Designing an antibody against a PemK/MazF family toxin

An asparagine sits in a short loop between two strands of the target, where both chains of the starting antibody fragment reach it. The target is a PemK/MazF family toxin from a type II toxin-antitoxin system of Pseudomonadota, and the binder is an Fv, a pair of heavy and light variable domains. Every structure and outcome here is computed, not measured.

The target: MKRGEVYRYNYLWGHEAERGEESGRKIRRVCLMMEVNGWLYLFPISSRVPRPAEPGTERIYEIIPETERRRVGLGADKTSHLVLDDYNRVRPDELYDFESTTPVGTFSSRFLEKVARRFLEAMRERRPIAGLSRR

The starting binder: VH: QVQLQQPGAELVKPGASVRLSCKASGYTFTGYDMYWVRQRPGQGLQSIGGIEVVNGKTNFNERFKTKATLTVDKSSSIAYLQLNSLTSEDSAVYYCTRDGGEEEEGVMVYWGQGTLVTVSA VL: DIQMTQTTSSLSASLGDRVTISCRASQDIDFFVNWYQQKPDGTVKLLIYYADFLLSGVSSRFSGSGSGTDYSLTIKNLEQEDIATYFCQQIQSLPSTFGGGTKLEIK

A model of the two together, with the target as the first chain:
Amino acid sequence: MKRGEVYRYNYLWGHEAERGEESGRKIRRVCLMMEVNGWLYLFPISSRVPRPAEPGTERIYEIIPETERRRVGLGADKTSHLVLDDYNRVRPDELYDFESTTPVGTFSSRFLEKVARRFLEAMRERRPIAGLSRR
Amino acid sequence: QVQLQQPGAELVKPGASVRLSCKASGYTFTGYDMYWVRQRPGQGLQSIGGIEVVNGKTNFNERFKTKATLTVDKSSSIAYLQLNSLTSEDSAVYYCTRDGGEEEEGVMVYWGQGTLVTVSA
Amino acid sequence: DIQMTQTTSSLSASLGDRVTISCRASQDIDFFVNWYQQKPDGTVKLLIYYADFLLSGVSSRFSGSGSGTDYSLTIKNLEQEDIATYFCQQIQSLPSTFGGGTKLEIK
Repeated sequence: MKRGEVYRYNYLWGHEAERGEESGRKIRRVCLMMEVNGWLYLFPISSRVPRPAEPGTERIYEIIPETERRRVGLGADKTSHLVLDDYNRVRPDELYDFESTTPVGTFSSRFLEKVARRFLEAMRERRPIAGLSRR
Repeated sequence: QVQLQQPGAELVKPGASVRLSCKASGYTFTGYDMYWVRQRPGQGLQSIGGIEVVNGKTNFNERFKTKATLTVDKSSSIAYLQLNSLTSEDSAVYYCTRDGGEEEEGVMVYWGQGTLVTVSA
Repeated sequence: DIQMTQTTSSLSASLGDRVTISCRASQDIDFFVNWYQQKPDGTVKLLIYYADFLLSGVSSRFSGSGSGTDYSLTIKNLEQEDIATYFCQQIQSLPSTFGGGTKLEIK
């Protein structure tokens, strides 16, 4: 598995886990945006950004450019968002929630650097981010 | 204020074992991971491994996998490094270090002062 | 394991100088590099994390840069207190690994 690869994965949102849910409601595309300290960080791709958990806060996301959508098999006729304030992370030996470990595509290095840095700056600024460790 | 307190020195005989302590204070112990680093005399820093304090899961540099054991005592906020079958090659300073949690995953933000282990007959 | 190489083992400079300490990884590590200062008494401090994030409370005389396999730490306006050994560390993959260190002396 490599940085920038997009996979089909049973993604569990932070708000779903807070309600006691233990698995995601559907398989969705996720970006393996970074590997840090042996964790694979998976960020969800969504046509709609979920509403903020706290009123008055803004979600952190990046609209995926058309050129990048084509790289990962997303339709050109709908806006897709890479959500940066909600993630699942997994150890490489615990990939139970992947539909397949074969990527559906790969984002460019330039796009990946942009979104990874934006996420890390948000973490540095202590912005609200929901992270889950999955098996 | 975050503090990691380590004994200053340990003198041990070859073939023995030693258990080094790292007393944590000033933060929620289970919210962060603990790592251990060795420095032999005149040499650089070398990762031994780490422990996820919340669940006890460990990772090791392969060269230390049989030499070292990492544990924690959550009730007293102490992390331990046990070193087995000591030889003169194990004489070094041993540091404990805490990461930055989810915000600074894997970043060794706070360091203990180190314990000097001397293995001598 | 990812090797981190600091080819310069020691470096001598004058007060007020700017110095750059280099670190090279054996593979692409995606800017997951930290820099540490170890004073002569053995005290270790984090300076820079994630290649170029300055830790809160660390002097802005320190900065980091690099990408891919090549990273560097820059110290400007050298002061006496900067006498130390500087280590890079990759934290992308386990086990995390350190460079061999660069000892900085002020002449």

Binder residues carry H: or L: for the heavy or light chain, and target residues have no prefix. Numbering runs sequentially along each chain instead of following an antibody scheme.

That asparagine is Asn37. Beside it, the strand residues Met34 and Val36 form a nonpolar patch with Leu120, which belongs to a neighboring helix. Arginines surround the site: Arg3, Arg89, Arg91, Arg117, Arg124 and Arg126. Each variant below makes one swap in the best design so far, which at first is the starting binder.

1. Assume we put phenylalanine in place of L:Leu94, which rests against Asn37 and Gly38 from CDR-L3. Is binding predicted to drop? Yes, and steeply. The variant has no reliable modelled position on the target, so its contacts can't be read. One plausible reason is that a broad, rigid ring fits poorly where leucine nestles against the loop. The leucine stays.

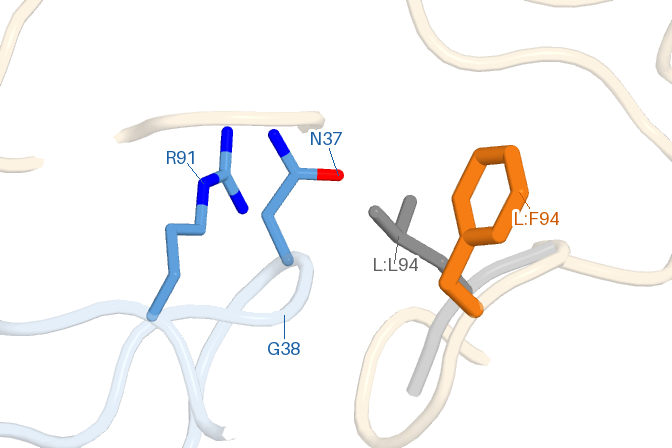
Phenylalanine in place of L:Leu94, overlaid on the earlier design's pose near Asn37, Gly38 and Arg91, with the old side chain gray, the new one orange and target residues blue. Throughout, dashed lines are the polar contacts of just the one model drawn; some don't hold up in repeat predictions, and the text doesn't count them.

2. In CDR-L1, L:Phe32 covers Met34, Val36 and Leu120. Is leucine worth having in its place? Not for binding, which is expected to stay about level. Leucine keeps Met34 and Val36 but falls short of Leu120, and the backbone hydrogen bond from L:Leu54 to Arg124 disappears. A smaller nonpolar side chain seems adequate for this patch, but with nothing gained, the phenylalanine remains.

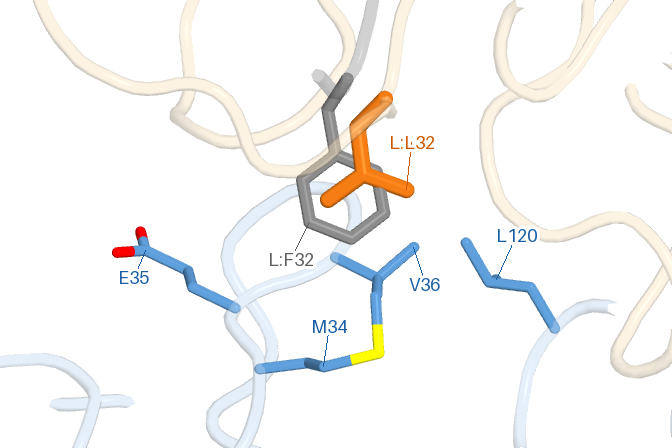
Leucine in place of L:Phe32, shown with Met34, Glu35, Val36 and Leu120.

3. L:Phe53, in CDR-L2, lies along the helix over Leu120, Glu121 and Arg124. Does tryptophan in its place leave the target bound more firmly? No, about as firmly, by prediction. The larger ring meets the same residues. Elsewhere H:Glu102 comes up against Met123, while L:Leu54 loses its backbone bond to Arg124. Either aromatic ring apparently covers this surface well enough, and the swap is set aside.

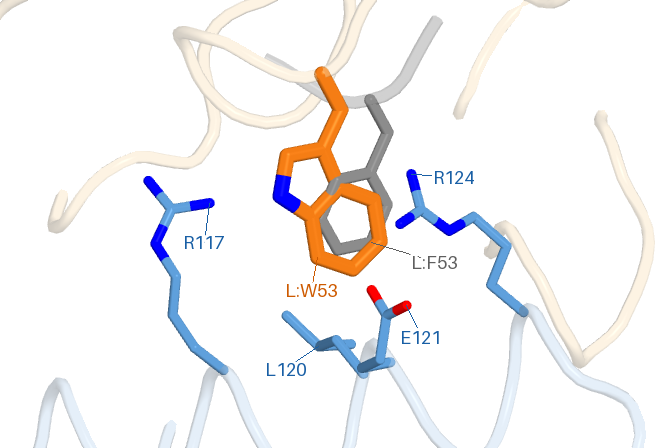
Tryptophan in place of L:Phe53, beside Arg117, Leu120, Glu121 and Arg124.

4. Is tyrosine in place of L:Leu94, the residue against Asn37 and Gly38, likely to make the binder stickier? No, it is predicted to be far less sticky, and no trustworthy arrangement of the complex emerges. Tyrosine and phenylalanine fare alike here, which suggests that the trouble is the ring they share, with or without a hydroxyl. The position keeps its leucine.

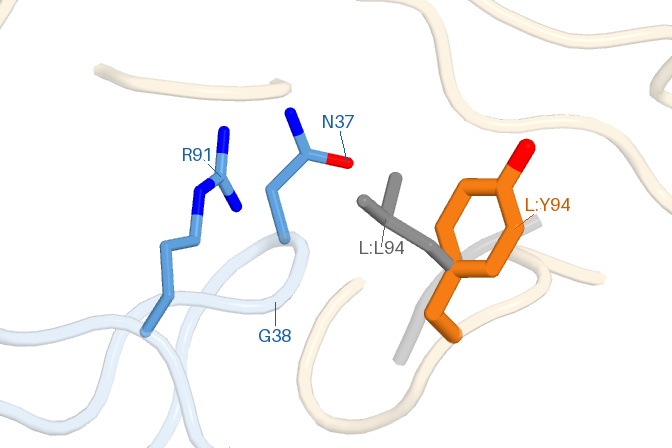
Tyrosine in place of L:Leu94, with Asn37, Gly38 and Arg91.

5. Could lysine in place of L:Phe53, the ring over Leu120, Glu121 and Arg124, give a tighter hold? No, the predicted hold is much looser, and where the binder sits becomes uncertain. Lysine could in principle pair with Glu121, but it also brings positive charge near Arg117 and Arg124 and gives up a flat nonpolar face. Either cost might matter. The swap is dropped.

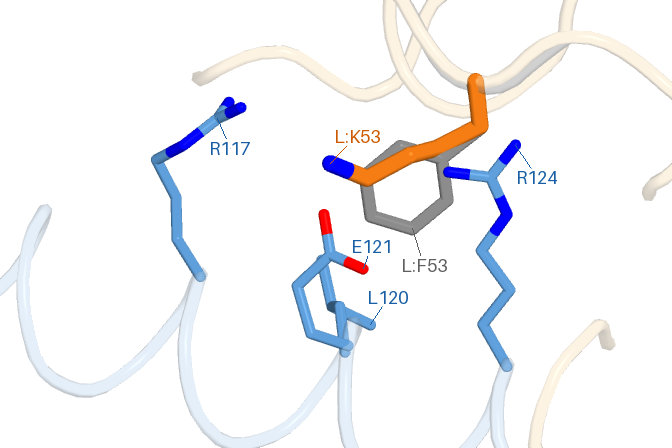
Lysine in place of L:Phe53, overlaid on the earlier design's pose near Arg117, Leu120, Glu121 and Arg124.

6. Suppose tyrosine goes in place of L:Phe32, which touches Met34, Val36 and Leu120. Is binding predicted to fall? Yes, sharply, with no dependable model of the bound state. Since leucine is tolerated here, the added hydroxyl is the likely culprit: it may crowd the patch, or be buried without a hydrogen-bonding partner. Phenylalanine is retained.

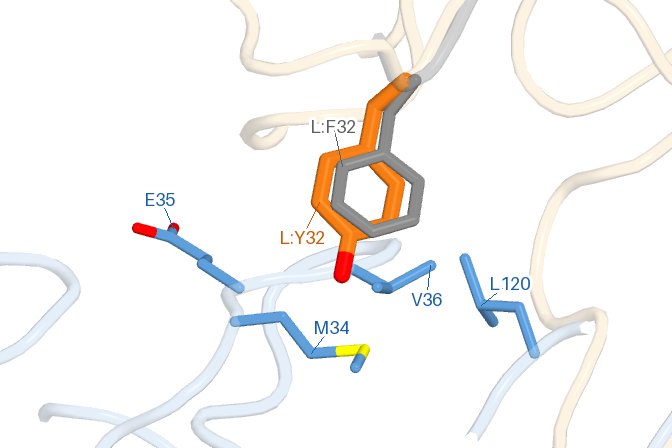
Tyrosine in place of L:Phe32, overlaid on the earlier design's pose near Met34, Glu35, Val36 and Leu120.

7. L:Tyr50, in CDR-L2, leans on Leu120. Is methionine in its place worth it? Probably not, since binding is predicted to fall a long way. The variant can't be placed on the target with confidence. A flexible chain may cover Leu120 less well than a ring, or give less support to the neighboring binder loops, though one swap can't settle which. The tyrosine stays.

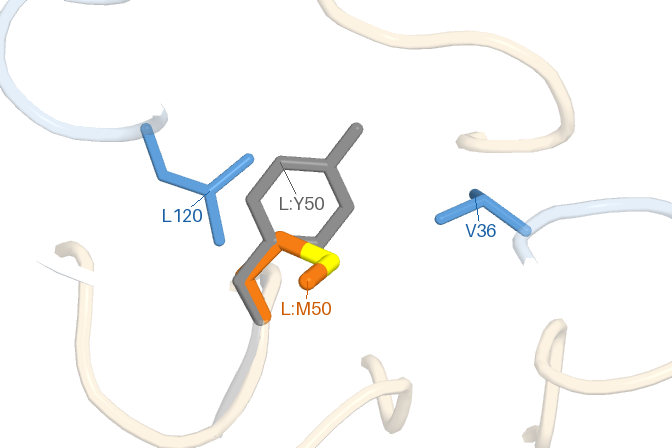
Methionine in place of L:Tyr50, overlaid on the earlier design's pose near Val36 and Leu120.

8. Nearby, L:Asp52 forms a salt bridge with Arg117. Does asparagine in its place leave the target held more firmly? No, much less firmly in the prediction, which fails to settle on a convincing complex. Asparagine has nearly the shape of aspartate but no charge, so this design may depend on the salt bridge. The starting binder is still the best design so far.

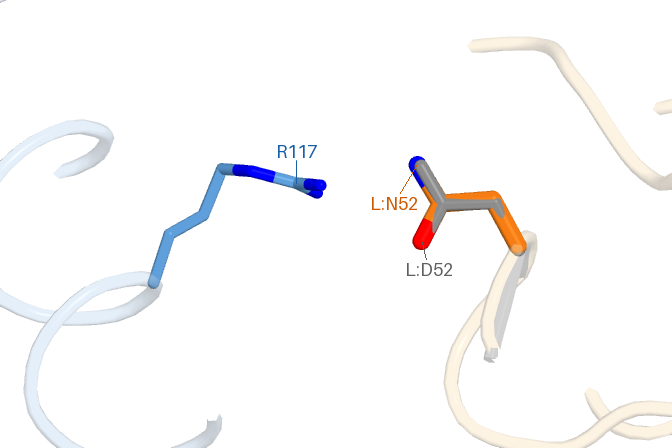
Asparagine in place of L:Asp52, overlaid on the earlier design's pose near Arg117.

9. In CDR-H3, H:Glu105 touches Val36, Asn37 and Trp39, with a hydrogen bond to Asn37 and a salt bridge to Arg89. Is proline in its place likely to make the binder stickier? Yes, it is predicted to be stickier. Proline lies against Val36 and Asn37 but gives up Trp39 and both polar links, and H:Glu103 slips away from Arg126. The contacts alone don't explain the gain. Proline restricts the backbone and may steady the loop, and it also avoids the cost of stripping water from a charged group. This variant becomes the best design so far.

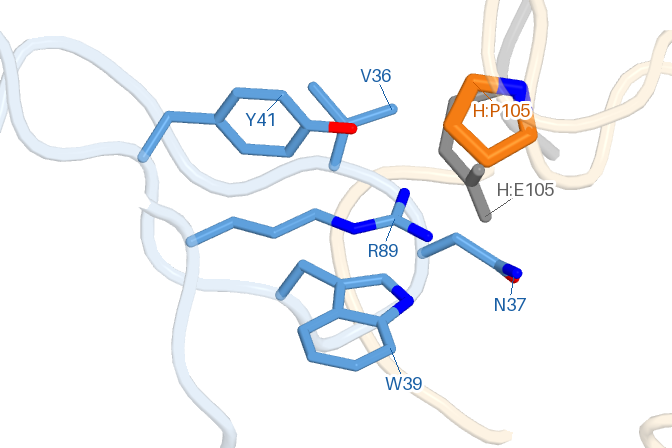
Proline in place of H:Glu105, among Val36, Asn37, Trp39, Tyr41 and Arg89.

10. H:Asp99, also in CDR-H3, has no lasting contact with the target. Could glutamate in its place tighten the hold? No, a looser hold is predicted. The longer side chain forms a salt bridge with Arg89, but the binder shifts on the target. H:Asp33 gains a hydrogen bond to Trp39 and a salt bridge to Arg91, and H:Lys57 moves away from the like charge of Arg91. H:Tyr35 switches its hydrogen bond to the backbone of Asn37, and H:Glu103 leaves Met123. Much of this looks attractive, so the shift may cost more in overall fit than the new bonds repay. Aspartate is kept.

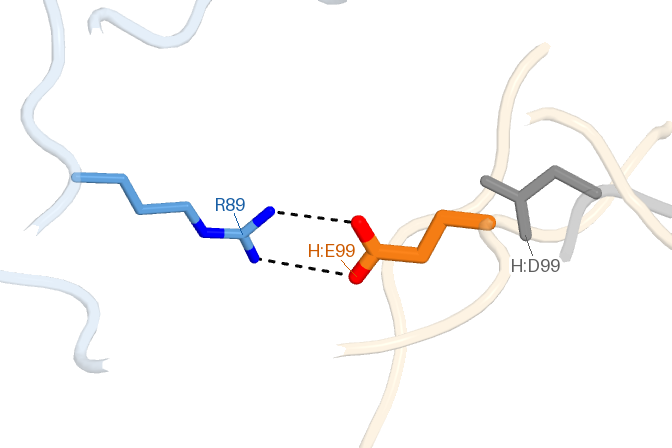
Glutamate in place of H:Asp99, shown with Arg89.

11. With H:Pro105 now present, assume we again put asparagine in place of L:Asp52, the salt-bridge partner of Arg117. Is binding predicted to drop? No, it is predicted to rise. Asparagine only grazes Arg117, while H:Glu103 regains contact with Arg126. The two asparagine variants differ only at heavy-chain position 105, so the swap's effect depends on its background. Perhaps the proline design sits securely enough to spare the salt bridge, though the contacts don't clearly show why losing it helps. L:Asn52 is carried forward alongside H:Pro105.

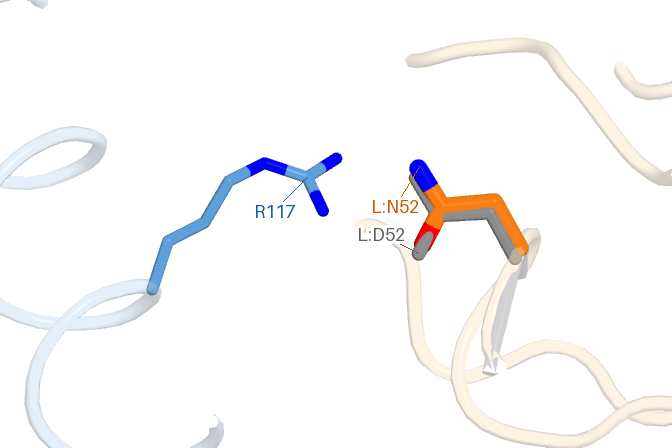
Asparagine in place of L:Asp52, next to Arg117.

12. What about methionine in place of L:Phe53, which spans Leu120, Glu121 and Arg124: is it worth making? Probably not, as a large loss of binding is predicted. Methionine reaches Leu120 and Arg124 but misses Glu121. H:Glu103 parts from Arg126 and L:Ser93 loses a hydrogen bond to Glu35, although H:Lys57 gains a salt bridge with the target's Asp93. With tryptophan tolerated and both lysine and methionine costly, this helix appears to want a flat aromatic face more than a flexible chain. L:Phe53 stays.

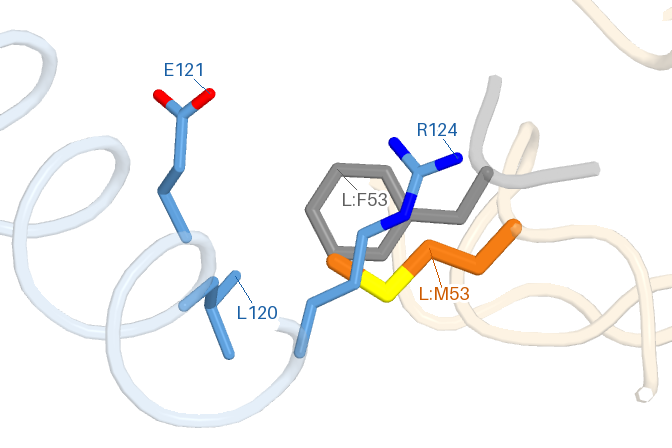
Methionine in place of L:Phe53, with Leu120, Glu121 and Arg124.

13. In CDR-L1, L:Asp30 lies against Arg3 and makes a salt bridge with it. Does phenylalanine in its place leave the target bound more firmly? Yes, more firmly, according to the prediction. The ring keeps touching Arg3 and extends to Met34 and the helix residues Leu112, Glu113 and Ala116. L:Gln92 also gains a hydrogen bond to Arg3. Filling this partly nonpolar space between strand and helix probably outweighs the lost charge pair. L:Phe30 joins the best design so far.

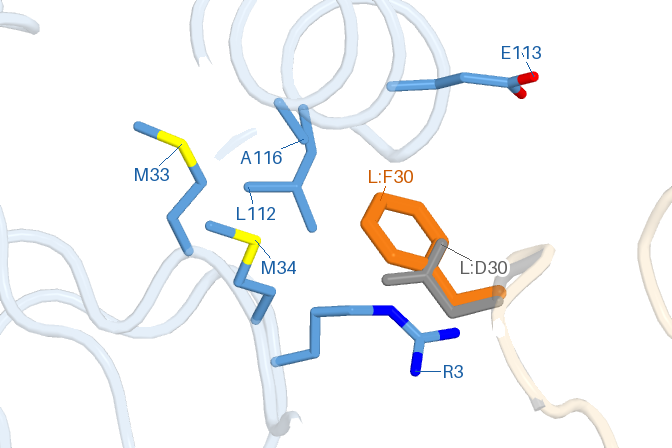
Phenylalanine in place of L:Asp30, among Arg3, Met33, Met34, Leu112, Glu113 and Ala116.

14. H:Tyr35, in CDR-H1, forms a hydrogen bond with Asn37. Is serine in its place likely to make the binder stickier? No, binding is predicted to be much the same. Serine makes no persistent contact, but H:Asp99 picks up a hydrogen bond to Asn37. H:Glu102 pairs with Arg89 and H:Pro105 settles against Val36, while H:Glu103 leaves Met123. CDR-H3 seems able to make up for the missing tyrosine, but the swap brings no advantage and is left out.

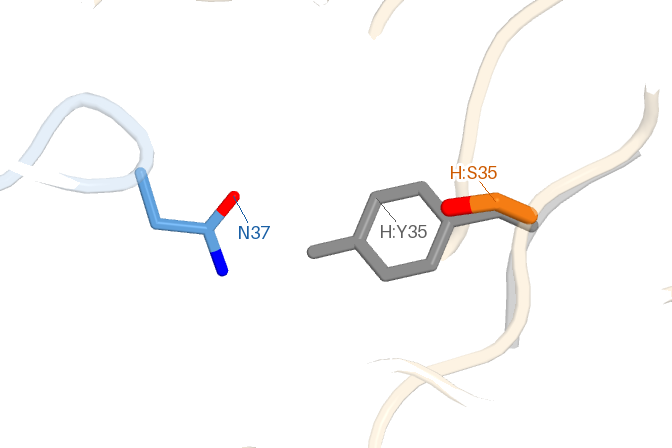
Serine in place of H:Tyr35, shown with Asn37.

15. Could tyrosine in place of L:Phe30, which contacts Arg3, Met34, Leu112, Glu113 and Ala116, give a tighter hold? No, a far looser one is predicted. Tyrosine touches only Arg3. That arginine also loses a salt bridge from L:Asp28 and the hydrogen bond from L:Gln92, and L:Phe31 lifts off Leu120. The hydroxyl probably can't be accommodated where the ring sat, so the side chain is displaced and disturbs its neighbors. The phenylalanine stays.

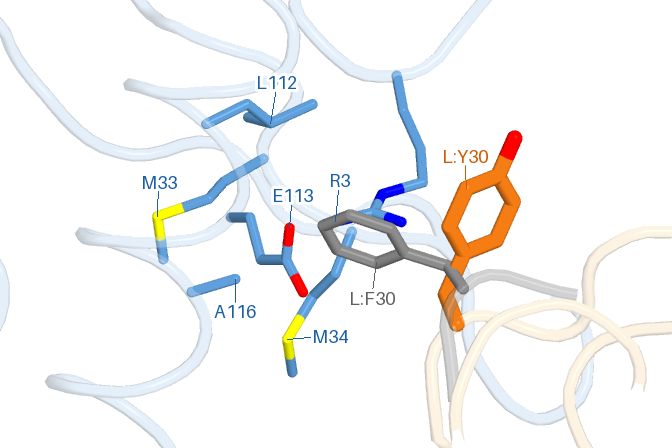
Tyrosine in place of L:Phe30, with Arg3, Met33, Met34, Leu112, Glu113 and Ala116.

The best design overall is variant 13, which combines H:Pro105, L:Asn52 and L:Phe30. It is predicted to bind far better than the starting binder, and its interface is modelled with confidence.

The final binder: VH: QVQLQQPGAELVKPGASVRLSCKASGYTFTGYDMYWVRQRPGQGLQSIGGIEVVNGKTNFNERFKTKATLTVDKSSSIAYLQLNSLTSEDSAVYYCTRDGGEEEPGVMVYWGQGTLVTVSA VL: DIQMTQTTSSLSASLGDRVTISCRASQDIFFFVNWYQQKPDGTVKLLIYYANFLLSGVSSRFSGSGSGTDYSLTIKNLEQEDIATYFCQQIQSLPSTFGGGTKLEIK

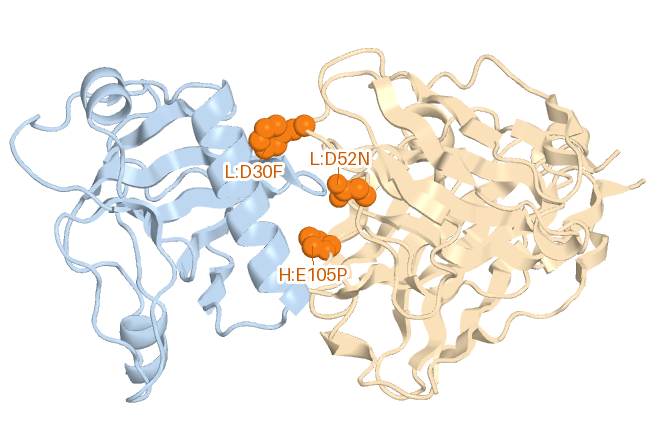
The whole final complex, with the target pale blue, the binder pale orange and the side chains that differ from the start as orange spheres.

So what does this target want? The predictions favor light-chain side chains that cover the nonpolar surface from Met34 and Val36 across to Leu112, Ala116 and Leu120. That means phenylalanine at L:30, phenylalanine or leucine at L:32, tyrosine at L:50, and phenylalanine or tryptophan at L:53, with the untested L:Phe31 against Arg117 and Leu120. At the Asn37 loop, they favor leucine at L:94, next to the backbone hydrogen bonds made by L:Ile91 and L:Gln92. H:Tyr35 also bonds to Asn37, but appears replaceable.

Around this core, the final model pairs L:Asp28 with Arg3, H:Glu52 with Arg91, H:Lys57 with Glu94, and H:Glu103 and H:Glu104 with Arg126, though none of these binder residues is swapped. Not every arginine needs an acidic partner. The predictions prefer proline at H:105 and, with that proline present, asparagine at L:52, even though neither makes a steady contact in the final model. They argue against tyrosine at L:30 or L:32, phenylalanine or tyrosine at L:94, methionine at L:50, lysine or methionine at L:53, and glutamate at H:99.